Editing a minibinder against a RelE/ParE family toxin

The target is a bacterial RelE/ParE family toxin from a type II toxin-antitoxin system.

Target sequence: MKKITVKFYRSETGKEPVKEWLLELSKDDKKVVGVDIKTVEFGWPIGMPVCKPLGSGLYEVRSSLQSNRIARVIFCIEGSEMILLHGFIKKTQKTPQEDLEMAKKRYRRIKNG

Starting binder: MSEEKREFFRELRERYGMSEEDLRRLIEENRSNLSFDSGSFSVVTITFRGRVLFVFFFEDGSLDAVERKR

Every structure and every verdict on binding here comes from computation, not measurement.

What does S38N do to a binder loop whose serine rests against the target's K19? Predicted affinity stays about level, and the starting design remains the parent. The asparagine only grazes the target's L23, so exchanging one small polar group for another seems to offer little.

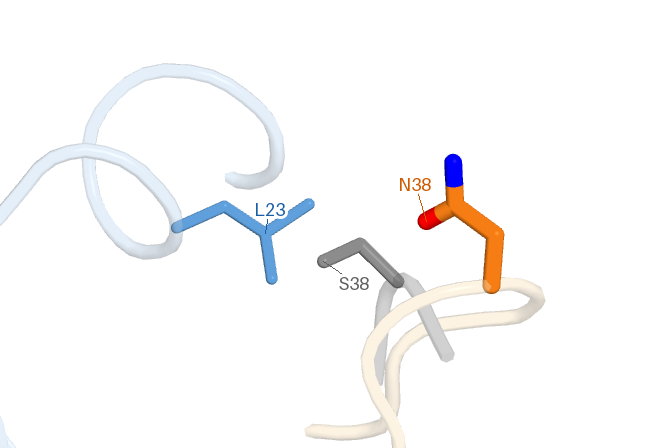
S38N near the target's L23, with the old binder laid onto the new pose; the old side chain is gray, the new one orange and target residues blue. These views use one predicted model apiece and draw its polar contacts as dashes; the text follows the consensus of the predictions, so the two can differ.

On the binder's third strand, F58 lies against the target's K27. Does F58E, which offers that lysine an opposite charge, suit it better? The mutant comes out far behind in the prediction. It has no reliable pose to inspect, but a charge may be a poor substitute for a ring lying along the lysine's hydrocarbon stem.

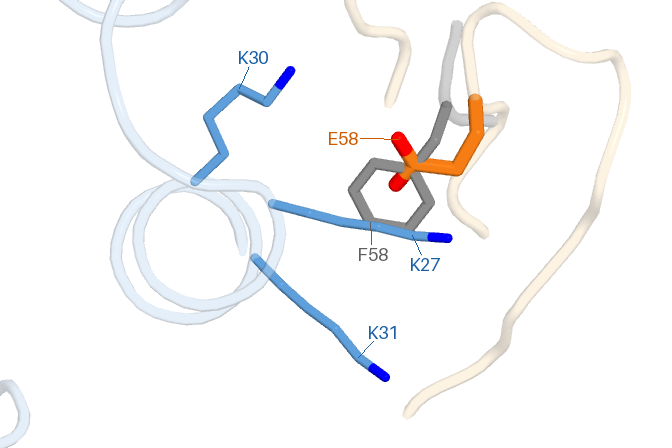
F58E with the target's K27, K30 and K31.

The binder's D64, on the fourth strand, both presses against the target's K31 and forms a salt bridge with it. What happens with the nonpolar edit D64L? Predicted affinity falls sharply. The binder cannot be placed with confidence, plausibly because leucine, though similar in shape, cannot pair with the lysine's charge.

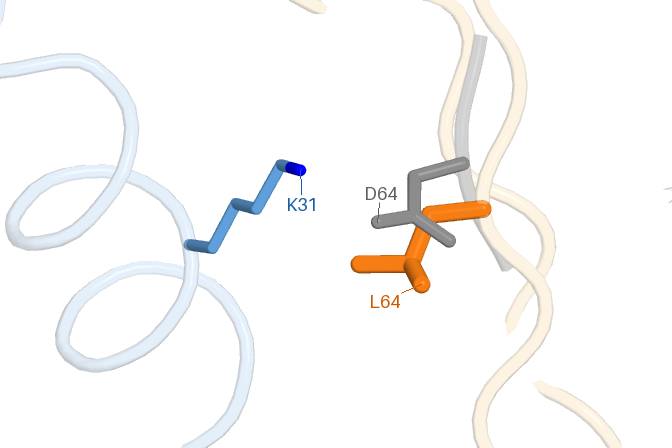
D64L with the target's K31.

Can F58L stand in for the binder's ring against the target's K27? This mutant is predicted to bind more weakly, though the loss is smaller than with glutamate. Leucine still contacts K27, which suggests that nonpolar character does part of the job and a broad, flat ring does it better.

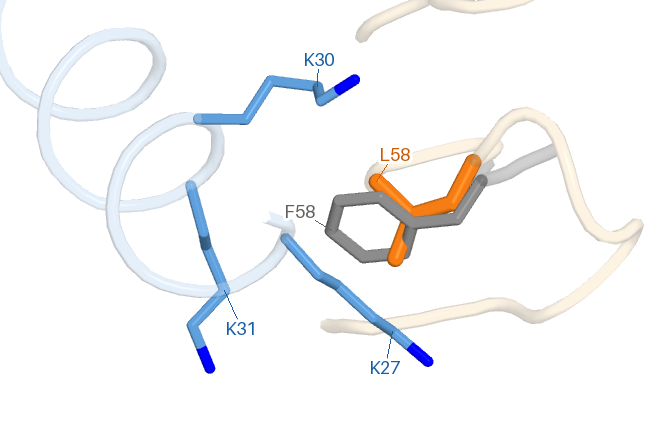
F58L with the target's K27, K30 and K31.

In the binder's second helix, N33 has no lasting contact with the target. Does the longer reach of N33Q matter? The prediction is essentially unchanged, and the edit is dropped. Glutamine just brushes the target's K3. Elsewhere the binder gains contacts with the target's K30 and G34 and loses others with L22 and K19, perhaps an even trade.

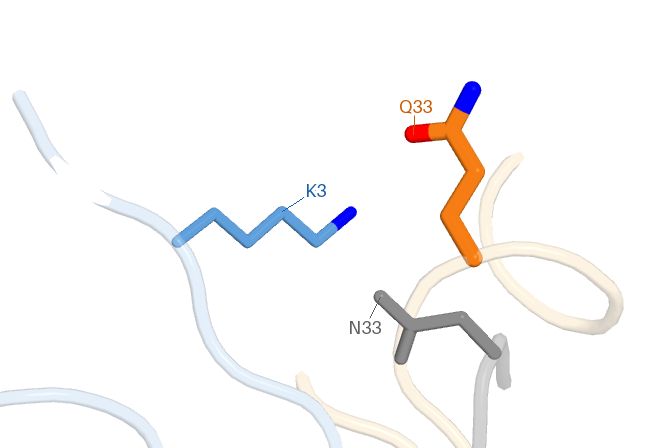
N33Q near the target's K3, with the old binder laid onto the new pose.

On the binder's first strand, F36 touches the target's V6, F8, L22 and K38. What comes of shrinking it with F36T? Predicted affinity rises, and this mutant becomes the parent. Threonine sits against the target's K19 and L23, while the binder's S38 leaves K19. The binder's N33 now meets the target's V6, and its L34 reaches the target's I37 and K38. Removing the ring may let this whole stretch settle more comfortably.

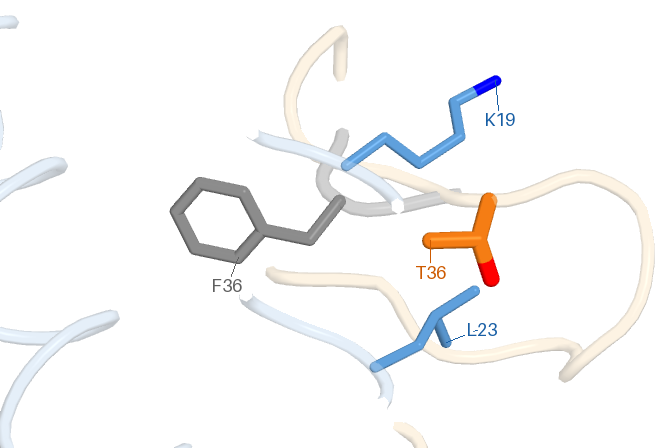
F36T with the target's K19 and L23, the old binder laid onto the new pose.

In the new parent, F56 on the third strand covers the target's K31, G34 and V35. How does the smaller, polar residue of F56N fare? The result is a large predicted loss, with no dependable pose. Glycine has no side chain, so G34 probably leaves a shallow spot on the target's helix that a ring covers better than an amide.

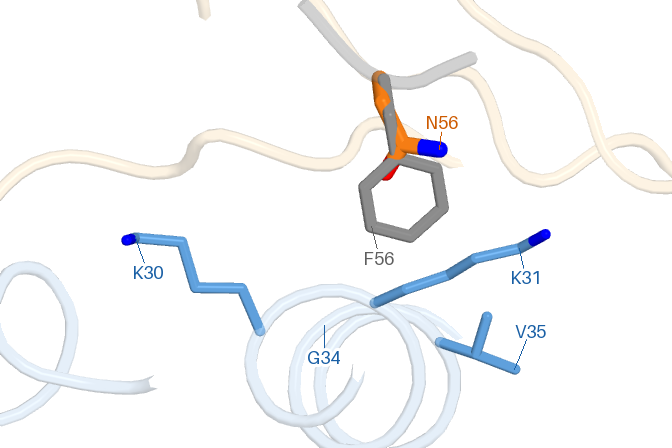
F56N laid onto the parent's pose, with the target's K30, K31, G34 and V35.

Would F56T, whose threonine carries a methyl group, suit that same patch around the target's G34? It too is expected to hurt badly. Again no clear binding arrangement emerges, and together the two edits suggest that this position needs a broad nonpolar surface.

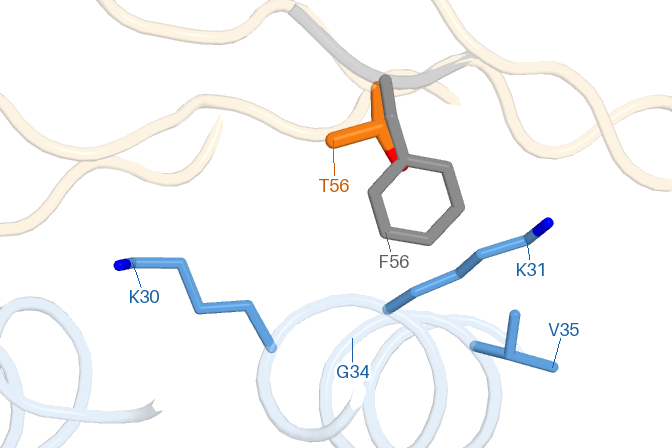
F56T laid onto the parent's pose, with the target's K30, K31, G34 and V35.

Nearby on that strand, the binder's F54 rests on the target's V35, K38 and T39. What if F54I keeps it hydrophobic without the ring? Predicted affinity drops steeply, and the pose is uncertain. Isoleucine is shorter and branches near the backbone, so it may fail to span the same stretch of helix.

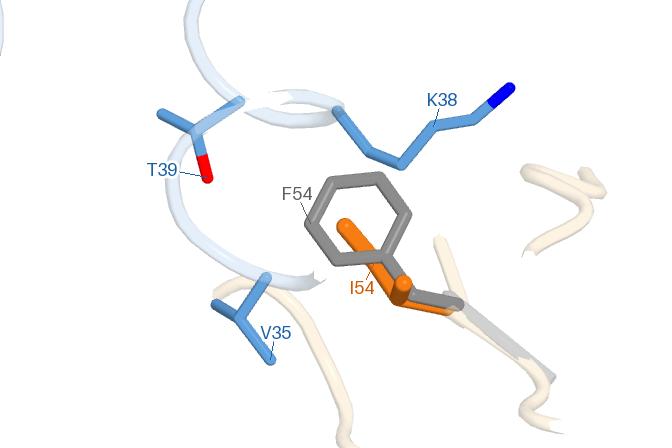
F54I laid onto the parent's pose, with the target's V35, K38 and T39.

What about F41N on the binder's second strand, where phenylalanine contacts the target's L22 and K30? The mutant is predicted to bind much more weakly. Its contacts cannot be read reliably, but a small amide is probably a poor partner for a leucine and a lysine's stem.

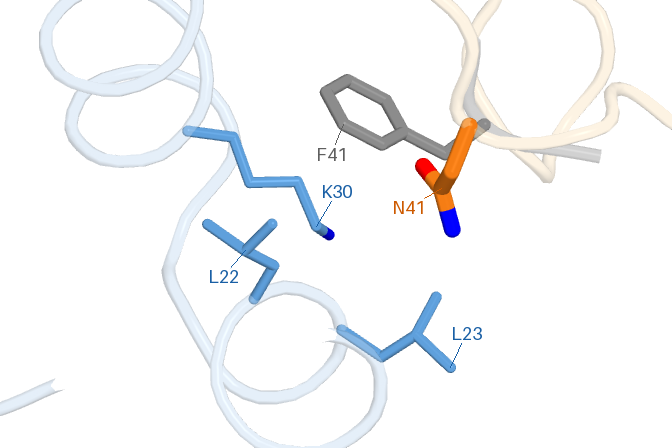
F41N with the target's L22, L23 and K30.

The binder's loop residue L34 touches the target's F8, I37 and K38. How much does trimming it with L34V change? The prediction hardly moves, and the parent keeps its leucine. Valine retains only F8, and the binder also loses contacts with the target's L22 and L23 and a salt bridge to K19. A new backbone hydrogen bond between the binder's V43 and the target's K38 may compensate, though the contacts do not fully explain the tie.

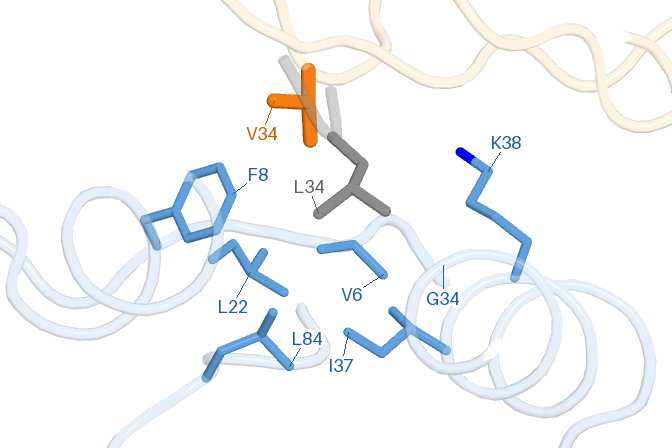
L34V with the target's V6, F8, L22, G34, I37, K38 and L84.

Returning to the binder's ring beside the target's K27, how does the uncharged amide of F58Q do? It finishes far behind the parent in the prediction, without a trustworthy pose. Glutamine and glutamate both fare worse than leucine, so the likely problem is lost nonpolar surface more than charge.

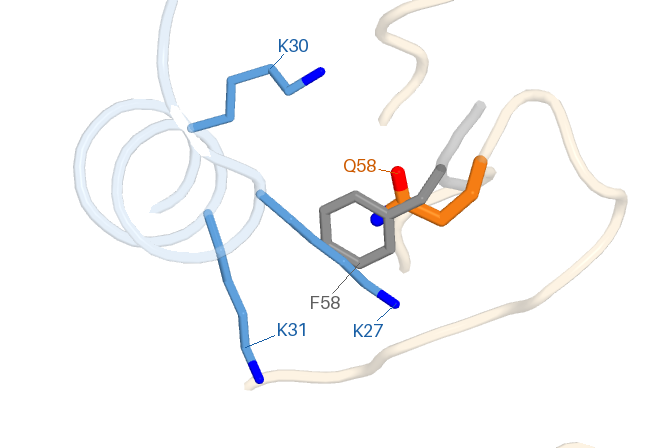
F58Q with the target's K27, K30 and K31.

Can D64T, small and polar, replace the binder's salt bridge to the target's K31? Predicted affinity falls a long way. Threonine scarcely reaches K31, and the binder's D37 and F41 lose their respective contacts with the target's K19 and L22. Taken with the leucine mutant, this points to the negative charge as what matters.

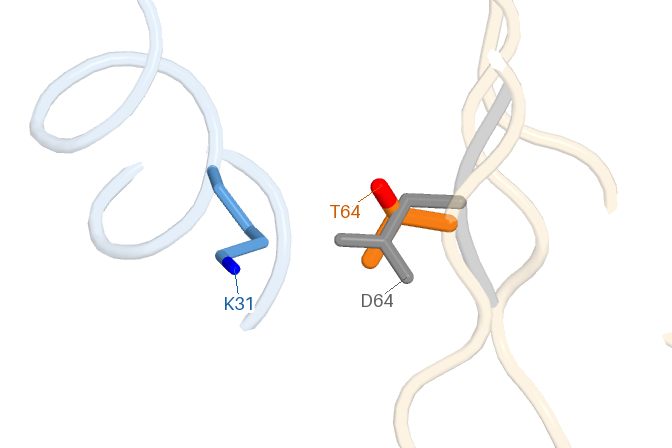
D64T with the target's K31.

What if F54W enlarges the binder's ring on the target's V35, K38 and T39? This brings a heavy predicted loss and no settled pose. Tryptophan may be too bulky where isoleucine is too short, implying a close fit around phenylalanine.

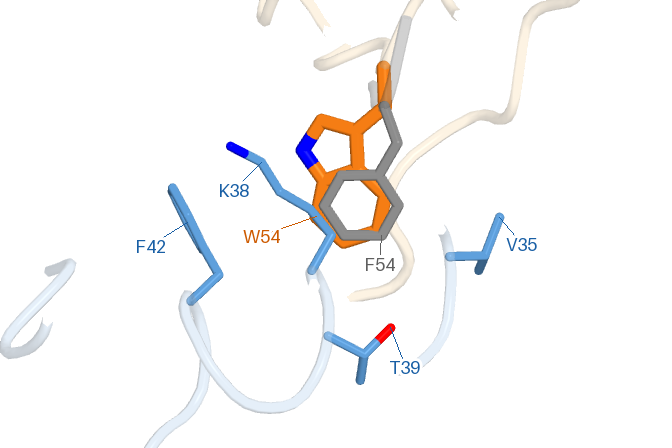
F54W with the target's V35, K38, T39 and F42.

The parent's S38 now makes no consistent contact with the target. What does S38F do in this loop? The mutant is predicted to bind far more tightly and becomes the parent, carrying F36T along. The pose shifts, and the new ring nestles among the target's F8, L22, I37 and K38. The binder's T36 now touches the target's V6 and hydrogen bonds to K38, while its N33 and L34 give up some contacts. The ring probably buries a largely hydrophobic patch that serine and asparagine cannot, much the same one the binder's F36 originally touched.

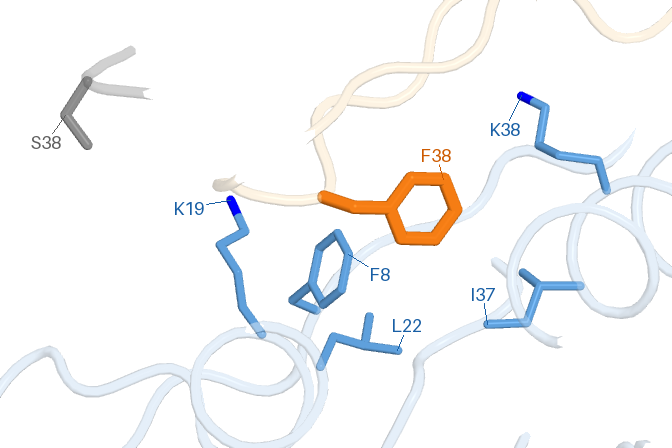
S38F with the target's F8, K19, L22, I37 and K38, the old binder laid onto the new pose.

In the same binder loop, S40 only skims the target's L23 and K30. What does added nonpolar bulk do here, with S40L? It is expected to hurt greatly, and the parent stays. No convincing pose is found; perhaps leucine crowds the interface or disturbs the turn.

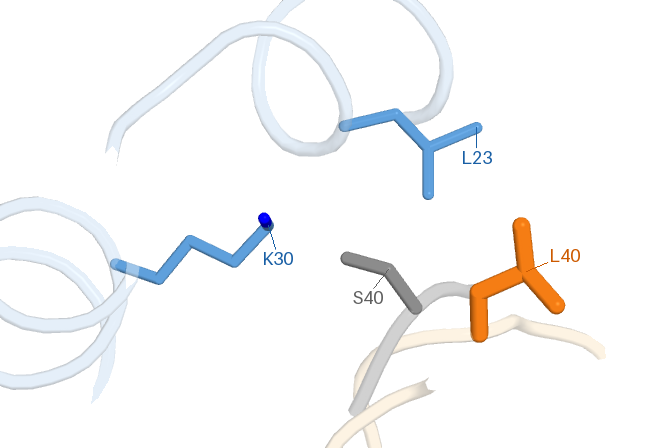
S40L with the target's L23 and K30.

The binder's G39 lightly touches the target's K19. What follows from giving it a side chain with G39S? Predicted affinity falls sharply. Serine makes only a glancing contact with the target's L23, which does not explain so large a loss. The turn may need a backbone shape that glycine adopts more easily.

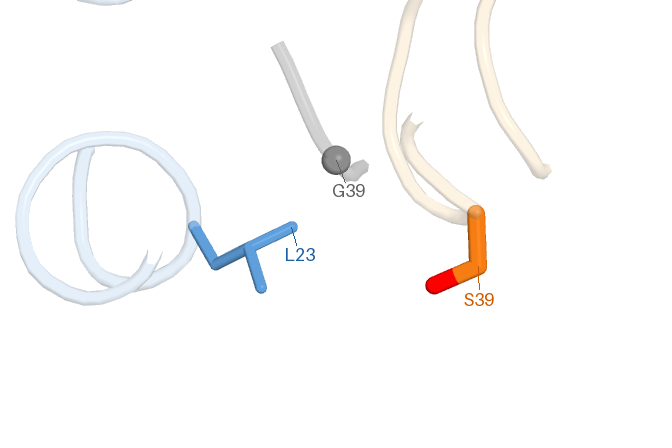
G39S near the target's L23, with the old binder laid onto the new pose.

The best design overall is F36T/S38F, which comes out far ahead of the start in the prediction and has a confidently modelled interface.

Final binder: MSEEKREFFRELRERYGMSEEDLRRLIEENRSNLSTDFGSFSVVTITFRGRVLFVFFFEDGSLDAVERKR

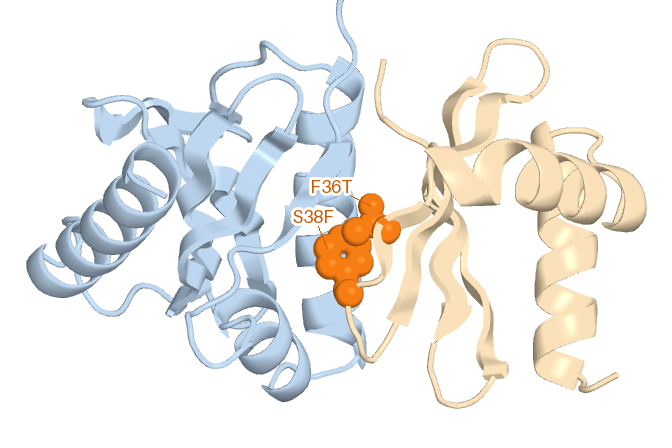
The final complex, with the target pale blue, the binder pale orange and the F36T/S38F side chains as orange spheres.

What, then, does this target want? The predictions favor a sheet bearing phenylalanines: the binder's F41 against the target's K30 and G34, F54 against V35, K38 and T39, F56 against K31, G34 and V35, and F58 along K27. They also favor a ring at binder position 38 for the target's patch of F8, L22 and I37, with a small threonine at 36 and a negative charge at 64 facing the target's K31. The binder's D60 and S62 make polar contacts with the target's K27, and its T45, V52 and R68 meet the target's F42, though no edit tests these.

The predictions argue against polar replacements for the binder's rings at 41, 56 and 58, leucine at 58, a smaller or larger residue at 54, a neutral one at 64, and added bulk at G39 or S40. Hydrophobic bulk appears to pay only where the target has a matching surface and the binder's backbone can present it.